# Tuning a minibinder against a GIY-YIG domain-containing protein

Our target was a GIY-YIG domain-containing protein from Eubacteriales: MCYTYIIRCKNNTLYTGYTTDIIRRMEEHKKGINSKYTRAKGFDKLEVFFESDSKSQAMKLEYYIKKLSKSKKIWIINNPEFFIDEVKDKFQISIGKINKS

We began with this minibinder: GLLDIERDGNRYTLTFENEDDDDPPRIAVQIPADGSRLQVYLDSDDGIEVPFPADMPEDRAEAVRQARIHLEAIGIEVPAQ

The two are predicted to dock like this:
Amino acid sequence: MCYTYIIRCKNNTLYTGYTTDIIRRMEEHKKGINSKYTRAKGFDKLEVFFESDSKSQAMKLEYYIKKLSKSKKIWIINNPEFFIDEVKDKFQISIGKINKS
Amino acid sequence: GLLDIERDGNRYTLTFENEDDDDPPRIAVQIPADGSRLQVYLDSDDGIEVPFPADMPEDRAEAVRQARIHLEAIGIEVPAQ
């Protein structure tokens, strides 16, 4: 599975990323390794993430979200099911859950 | 605007500021030595590149326009599409 995620940083900014391992990536952000952006800004929490079965889909979604306004990203965080429906013509994704299976 | 260009041979990774400046999008371009068409990729902070999606042609065109502007400003010729 491939994941596109939005995290909140300690200075209240948002960061969008891609990973194949959400738990590993969140630990890296907490430690400030392998990301100059969260090292500088500090990791606060994972806000939302989406699953897809394709790297291309997940990275396409990452790029799509990065180009949106901050207010739209906040809307996605608060309305992830509506976002999935809004973009269903472009993306085949579902809301990610830790501790599946 | 452009925040950063990283070069690796004939491949350039461009990081763009956005208006909120929180979450900069990133692309990679490869300029083939044989003068053939520019290759454009999505780039991720987890180190994986994929071809720019064929079903986002307007976003690809904008990414190419921005790449041309910034690469040519530093003396790197970008082939016509």
């Amino acid at each position: 599975m491939c994941y596109t995620y939005i995290i909140r940083c300690k200075n209240n900014t948002l960061y969008t990323g891609y990973t194949t391992d959400i738990i590993r990536r969140m630990e890296e952000h907490k430690k400030g390794i392998n990301s100059k952006y969260t090292r500088a800004k500090g990791f606060d929490k994972l806000e939302v993430f989406f699953e897809s079965d394709s790297k291309s889909q997940a990275m396409k979604l990452e790029y799509y979200i990065k180009k949106l306004s901050k207010s739209k990203k906040i809307w996605i965080i608060n309305n992830p099911e509506f976002f999935i429906d809004e973009v269903k013509d472009k993306f085949q994704i579902s809301i990610g859950k830790i501790n599946k299976s | 605007g452009l925040l950063d260009i990283e070069r690796d041979g004939n491949r350039y990774t461009l990081t763009f500021e956005n208006e909120d400046d929180d979450d900069p999008p990133r692309i990679a371009v490869q300029i083939p030595a044989d003068g053939s068409r520019l290759q454009v990729y999505l780039d991720s902070d987890d180190g994986i590149e994929v071809p720019f999606p064929a079903d986002m042609p307007e976003d690809r065109a904008e990414a190419v326009r921005q790449a041309r502007i910034h690469l040519e400003a530093i003396g790197i010729e970008v082939p016509a599409q």

Every structure here, and every verdict on whether binding rose, fell or held, was computed rather than measured.

## The binder's aspartate-rich loop and third strand

There was reason to expect that leucine in place of the binder's Arg26 made binding much weaker than in the starting design, our first reference. Arginine had only grazed target Tyr63, yet the mutant could not be placed reliably. So faint a contact did not explain the loss.

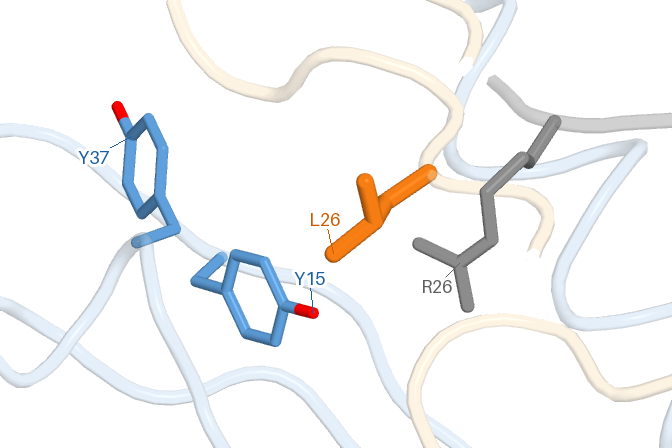
Leucine in place of Arg26 near target Tyr15 and Tyr37, with the old side chain gray, the new one orange and target residues blue. In every panel, a dashed line is a polar contact in that particular model; the text counts only contacts that most of the models share.

Next, asparagine in place of Asp23 on the binder: predicted binding fell sharply. Aspartate had hydrogen-bonded to target Thr16 and formed salt bridges with Lys66 and Lys73. Asparagine, similar in shape but neutral, left no dependable pose, which suggested that the charge mattered.

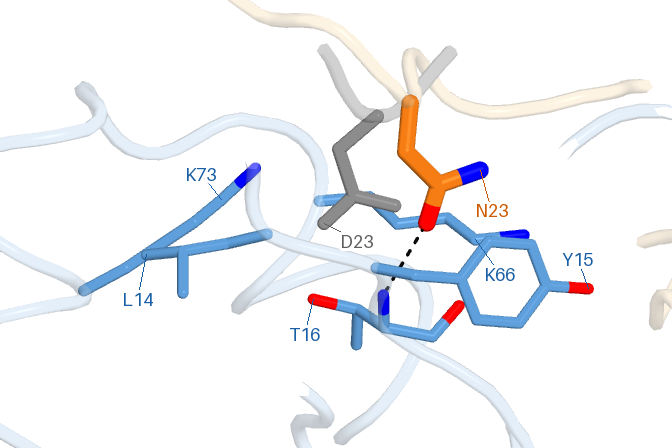
Asparagine in place of Asp23, with target Thr16, Lys66 and Lys73.

With glycine in place of binder Asp22, engagement with the target likely faded. Aspartate had rested against target Thr13, whereas the mutant's placement was uncertain. Glycine may have made the loop too flexible.

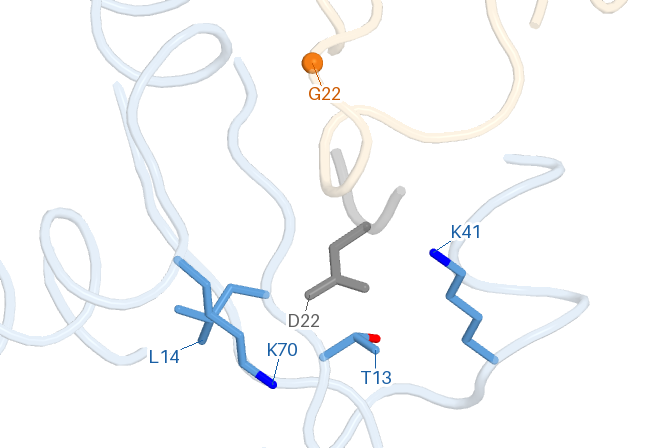
Glycine in place of Asp22, overlaid on the reference pose, with target Thr13 and Lys41.

We had reason to expect that isoleucine in place of binder Arg26 weakened binding greatly. As with leucine, no convincing complex emerged. Despite arginine's marginal contact, this position apparently tolerated branched hydrocarbon side chains poorly.

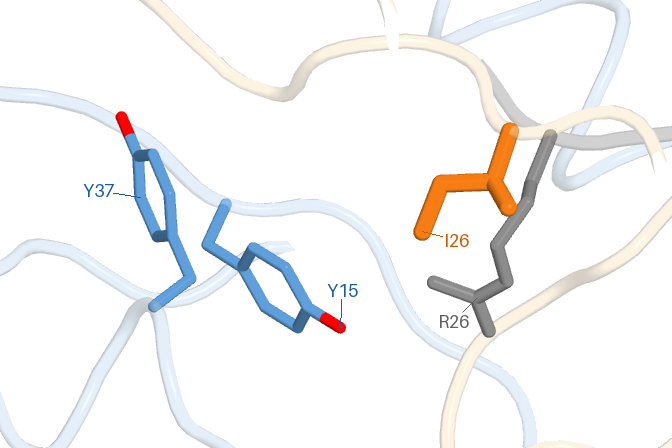
Isoleucine in place of Arg26, with target Tyr15 and Tyr37.

Glutamate in place of Asp20 on the binder: modelled binding went down. The longer acid kept a hydrogen bond to the backbone of target Lys70 but packed against Ser69 instead. Elsewhere, binder Glu6 lost its salt bridge to target Lys36, which may have contributed.

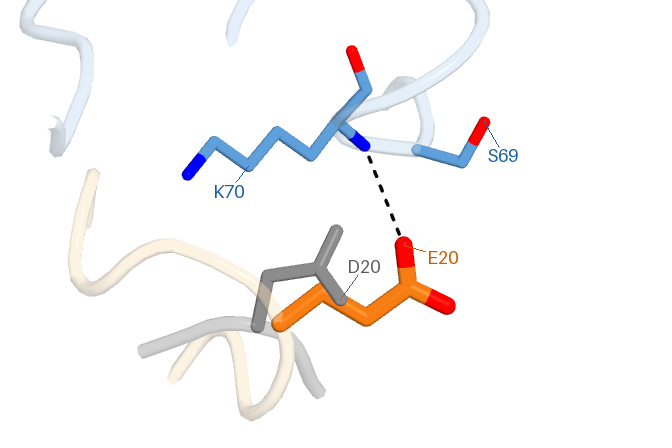
Glutamate in place of Asp20, with target Ser69 and Lys70.

## The hairpin beside target Met59

With phenylalanine in place of binder Leu42, engagement likely weakened. Leucine had lain against Met59, Lys60 and Tyr63 on a target helix; the ring retained only Met59 and Tyr63. The pose shifted, perhaps to accommodate its bulk, and the binder lost hydrogen bonds from Asp20 and Asp23 while gaining others at Asp45.

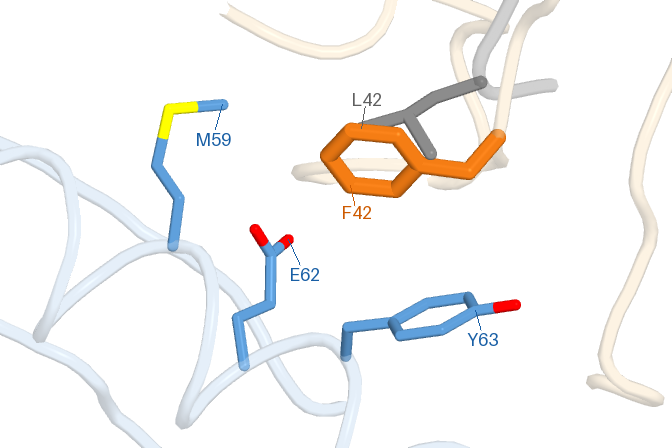
Phenylalanine in place of Leu42, the old binder overlaid on the new pose, with target Met59, Glu62 and Tyr63.

Now consider tyrosine in place of Leu42, phenylalanine in place of Asp43 and histidine in place of Asp45. Together, these binder mutations were expected to weaken binding greatly, and they gave no trustworthy pose. Asp43 had scarcely reached the target, but Asp45 had hydrogen-bonded to target Tyr15 and paired with Arg25. Added bulk and lost charge were both plausible causes, though no mutation could be blamed individually.

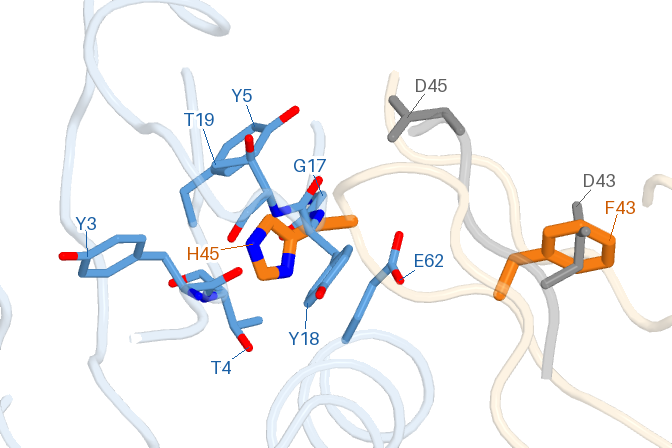
Histidine in place of Asp45 and phenylalanine in place of Asp43, overlaid on the reference pose, with target Tyr5, Tyr18 and Glu62.

Valine in place of Ser44 on the binder: predicted binding dropped. Serine had touched target Tyr18 and hydrogen-bonded to Glu62. Valine pressed against target Met59 and Glu62, while the neighboring binder aspartates rearranged, losing bonds to target Tyr15 and Arg24. A small polar residue seemed to fit better.

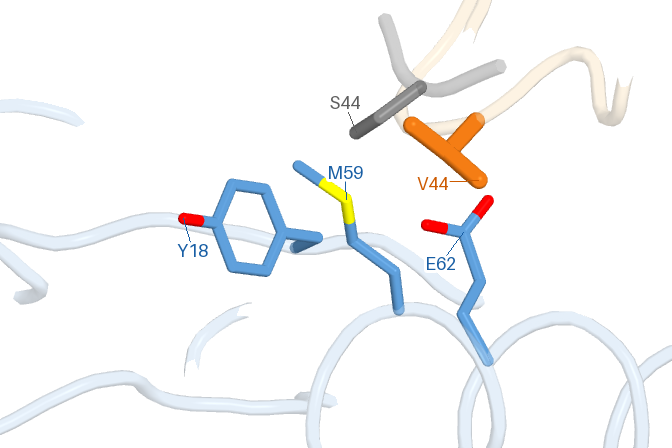
Valine in place of Ser44, with target Tyr18, Met59 and Glu62.

With tryptophan in place of binder Asp46, engagement likely fell away steeply, and no reliable pose remained. Although close to the like-charged target Glu28, aspartate had hydrogen-bonded to Thr19 and formed a salt bridge with Arg24. A large neutral ring probably sacrificed more than it relieved.

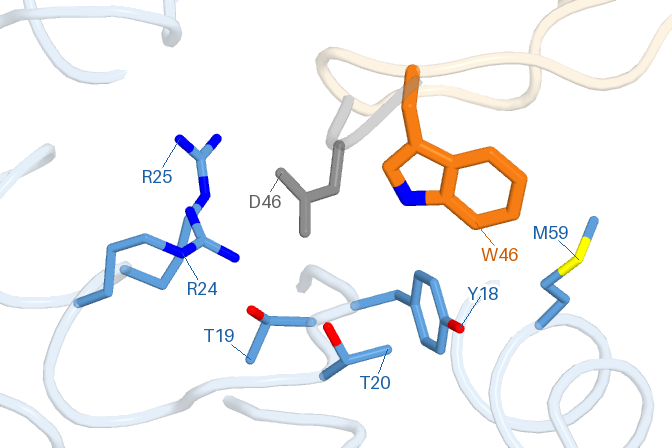
Tryptophan in place of Asp46, with target Thr19, Arg24 and Arg25.

There was reason to expect that glycine in place of binder Ile48 made binding stronger. Isoleucine had nestled against target Tyr18, Lys55 and Met59, which glycine hardly reached. However, binder Asp46 gained a salt bridge to target Arg25, so removing the side chain may have let the acidic turn settle better. This mutant became the reference.

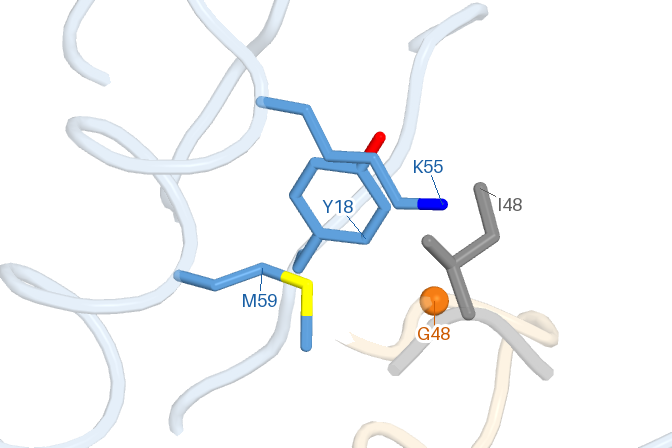
Glycine in place of Ile48, with target Tyr18, Lys55 and Met59.

## Around target Tyr63 and the lysines

Leucine in place of Pro25 on the binder: computed binding rose above the new reference. Leucine kept proline's packing against target Tyr63 and Lys66, though not Lys67. New hydrogen bonds joined binder Thr15 to target Tyr37, and the binder's Asp22 backbone to target Lys41. Releasing proline's constraint perhaps helped the loop adjust. We carried Leu25 forward alongside Gly48.

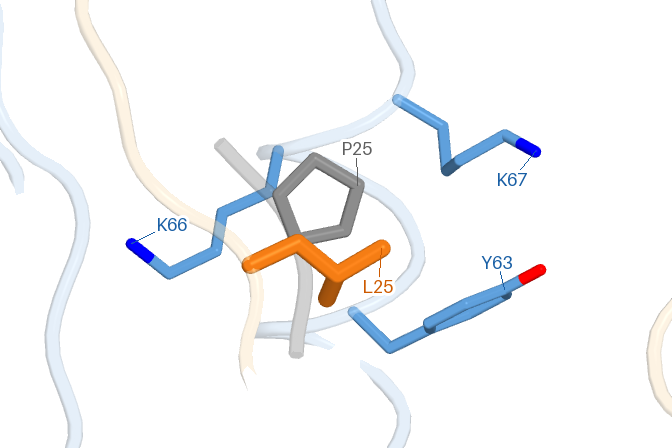
Leucine in place of Pro25, with target Tyr63, Lys66 and Lys67.

With glutamate in place of binder Asp4, engagement likely remained steady. Either acid formed the salt bridge to target Lys36, so length seemed unimportant here. The reference kept its aspartate.

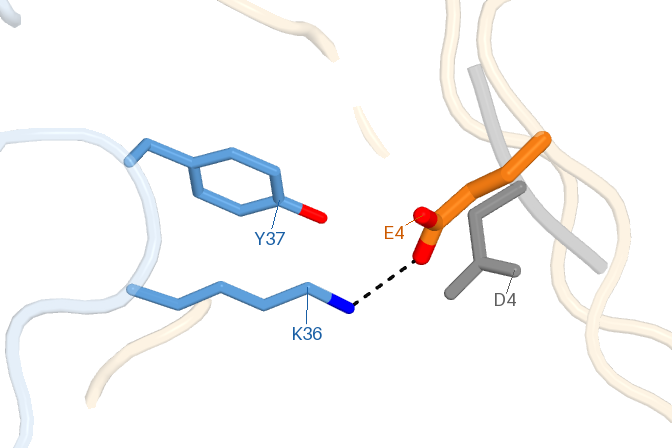
Glutamate in place of Asp4, with target Lys36 and Tyr37.

Glutamate in place of binder Leu42 gave us reason to expect far weaker binding. Leucine's packing against target Met59 and Tyr63 disappeared, and the new carboxylate sat near target Glu62. Hydrophobic contact had apparently been traded for repulsion.

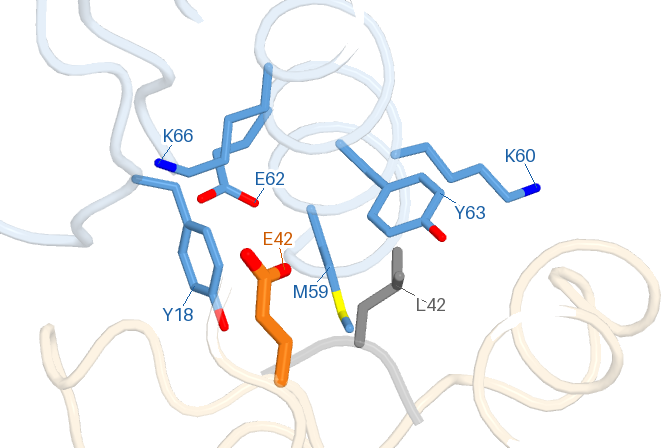
Glutamate in place of Leu42, with target Met59, Glu62 and Tyr63.

Threonine in place of Asp23 on the binder: predicted binding was far below the reference. Threonine hydrogen-bonded to the target backbone at Leu14 and Thr16, but the salt bridges to Lys66 and Lys73 were gone. Taken with asparagine, this suggested that hydrogen bonding could not replace the charge.

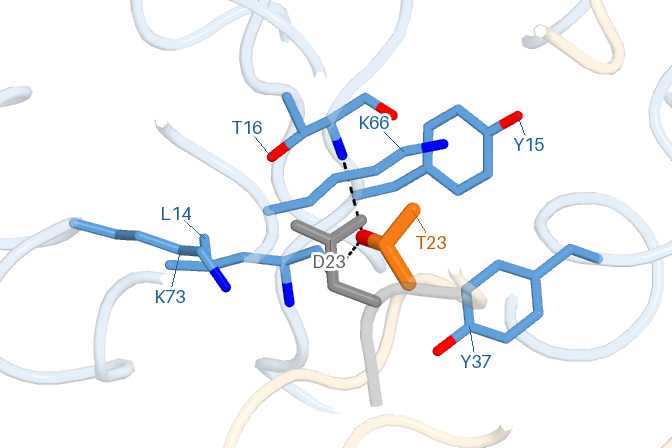
Threonine in place of Asp23, with target Leu14, Thr16, Lys66 and Lys73.

## The patches at target Tyr18 and Leu68

With threonine in place of binder Gly48, engagement likely diminished. Packing against target Tyr18, Lys55 and Met59 returned, but binder Ser44 lost its hydrogen bond to target Glu62, and binder Asp46 let go of target Thr19 and Arg24. Like isoleucine, this branched residue seemed to hinder the neighboring turn.

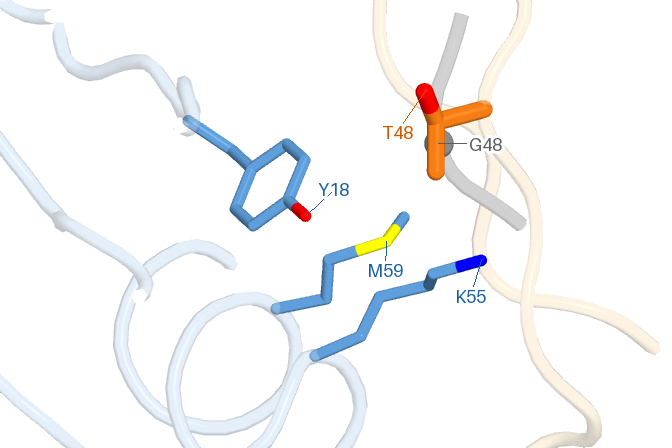
Threonine in place of Gly48, with target Tyr18, Lys55 and Met59.

Then came valine in place of Thr13, leucine in place of Asp20 and valine in place of Ala63, all on the binder. There was reason to expect stronger binding. None of these positions had steadily touched the target in the reference; afterward only Leu20 did, against target Leu68 and Ser69. Binder Asp22 also took over from Thr15 in contacting target Tyr37. The new hydrophobic contact may have helped, but its effect was not isolated. All three mutations entered the reference.

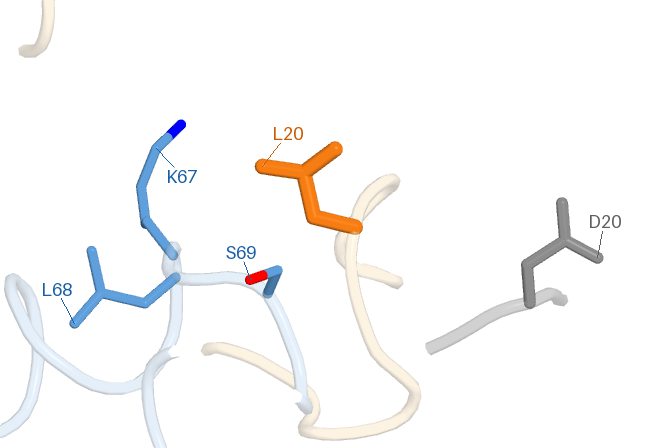
Leucine in place of Asp20, the old binder overlaid on the new pose, with target Lys67, Leu68 and Ser69.

Methionine in place of Ser44 on the binder: modelled binding dropped steeply. Methionine kept serine's contact with target Tyr18 and added Met59, but binder Leu20 slipped off target Leu68, and binder Asp22 lost contacts with target Tyr37. As with valine, extra bulk here seemed to disturb interactions elsewhere.

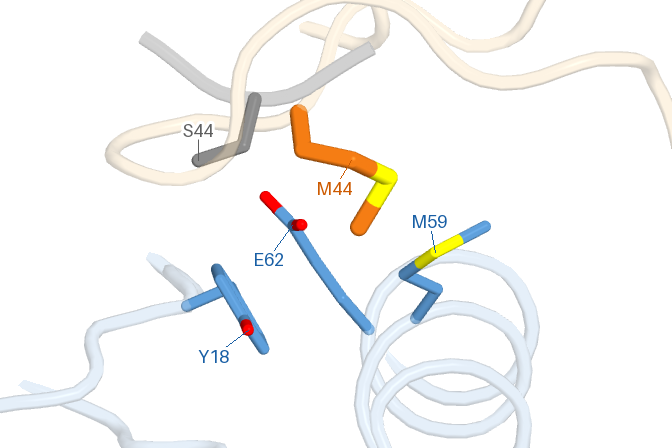
Methionine in place of Ser44, with target Tyr18, Met59 and Glu62.

## The interface as a whole

The best design carried Val13, Leu20, Leu25, Gly48 and Val63. It had a confidently modelled interface and was predicted to bind far better than the start.

Its sequence was: GLLDIERDGNRYVLTFENELDDDPLRIAVQIPADGSRLQVYLDSDDGGEVPFPADMPEDRAEVVRQARIHLEAIGIEVPAQ

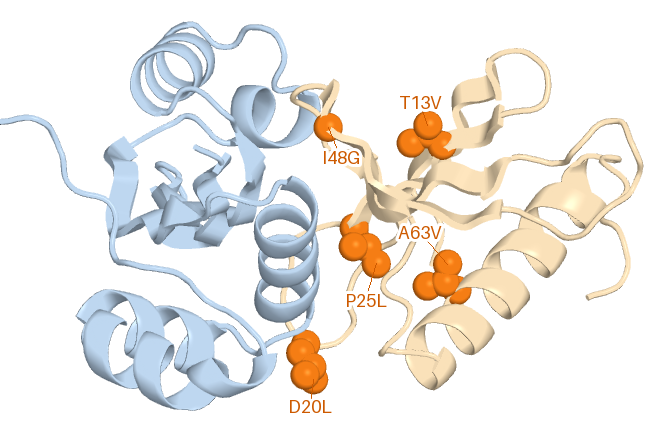
The final complex, with the target pale blue, the binder pale orange and side chains that differ from the start as orange spheres.

So what did this target want? The predictions favored binder acids facing its basic residues, most clearly Asp23 against target Lys66 and Lys73. They also favored keeping binder Asp22 near target Lys41, and binder Asp45 and Asp46 opposite target Arg25 and Arg24. Either acid served at binder position 4.

Between these charged anchors, they favored leucines at binder positions 25 and 42, together covering target Tyr63 and Met59, with binder Leu20 a possible extra foothold. Around the binder's acidic turn they preferred small residues, serine at 44 and glycine at 48.

The binder changes they argued against were neutralizing Asp23, putting glycine at 22, placing a ring or an acid at 42, enlarging 44, 46 or 48, and exchanging Arg26 for a branched hydrophobic residue.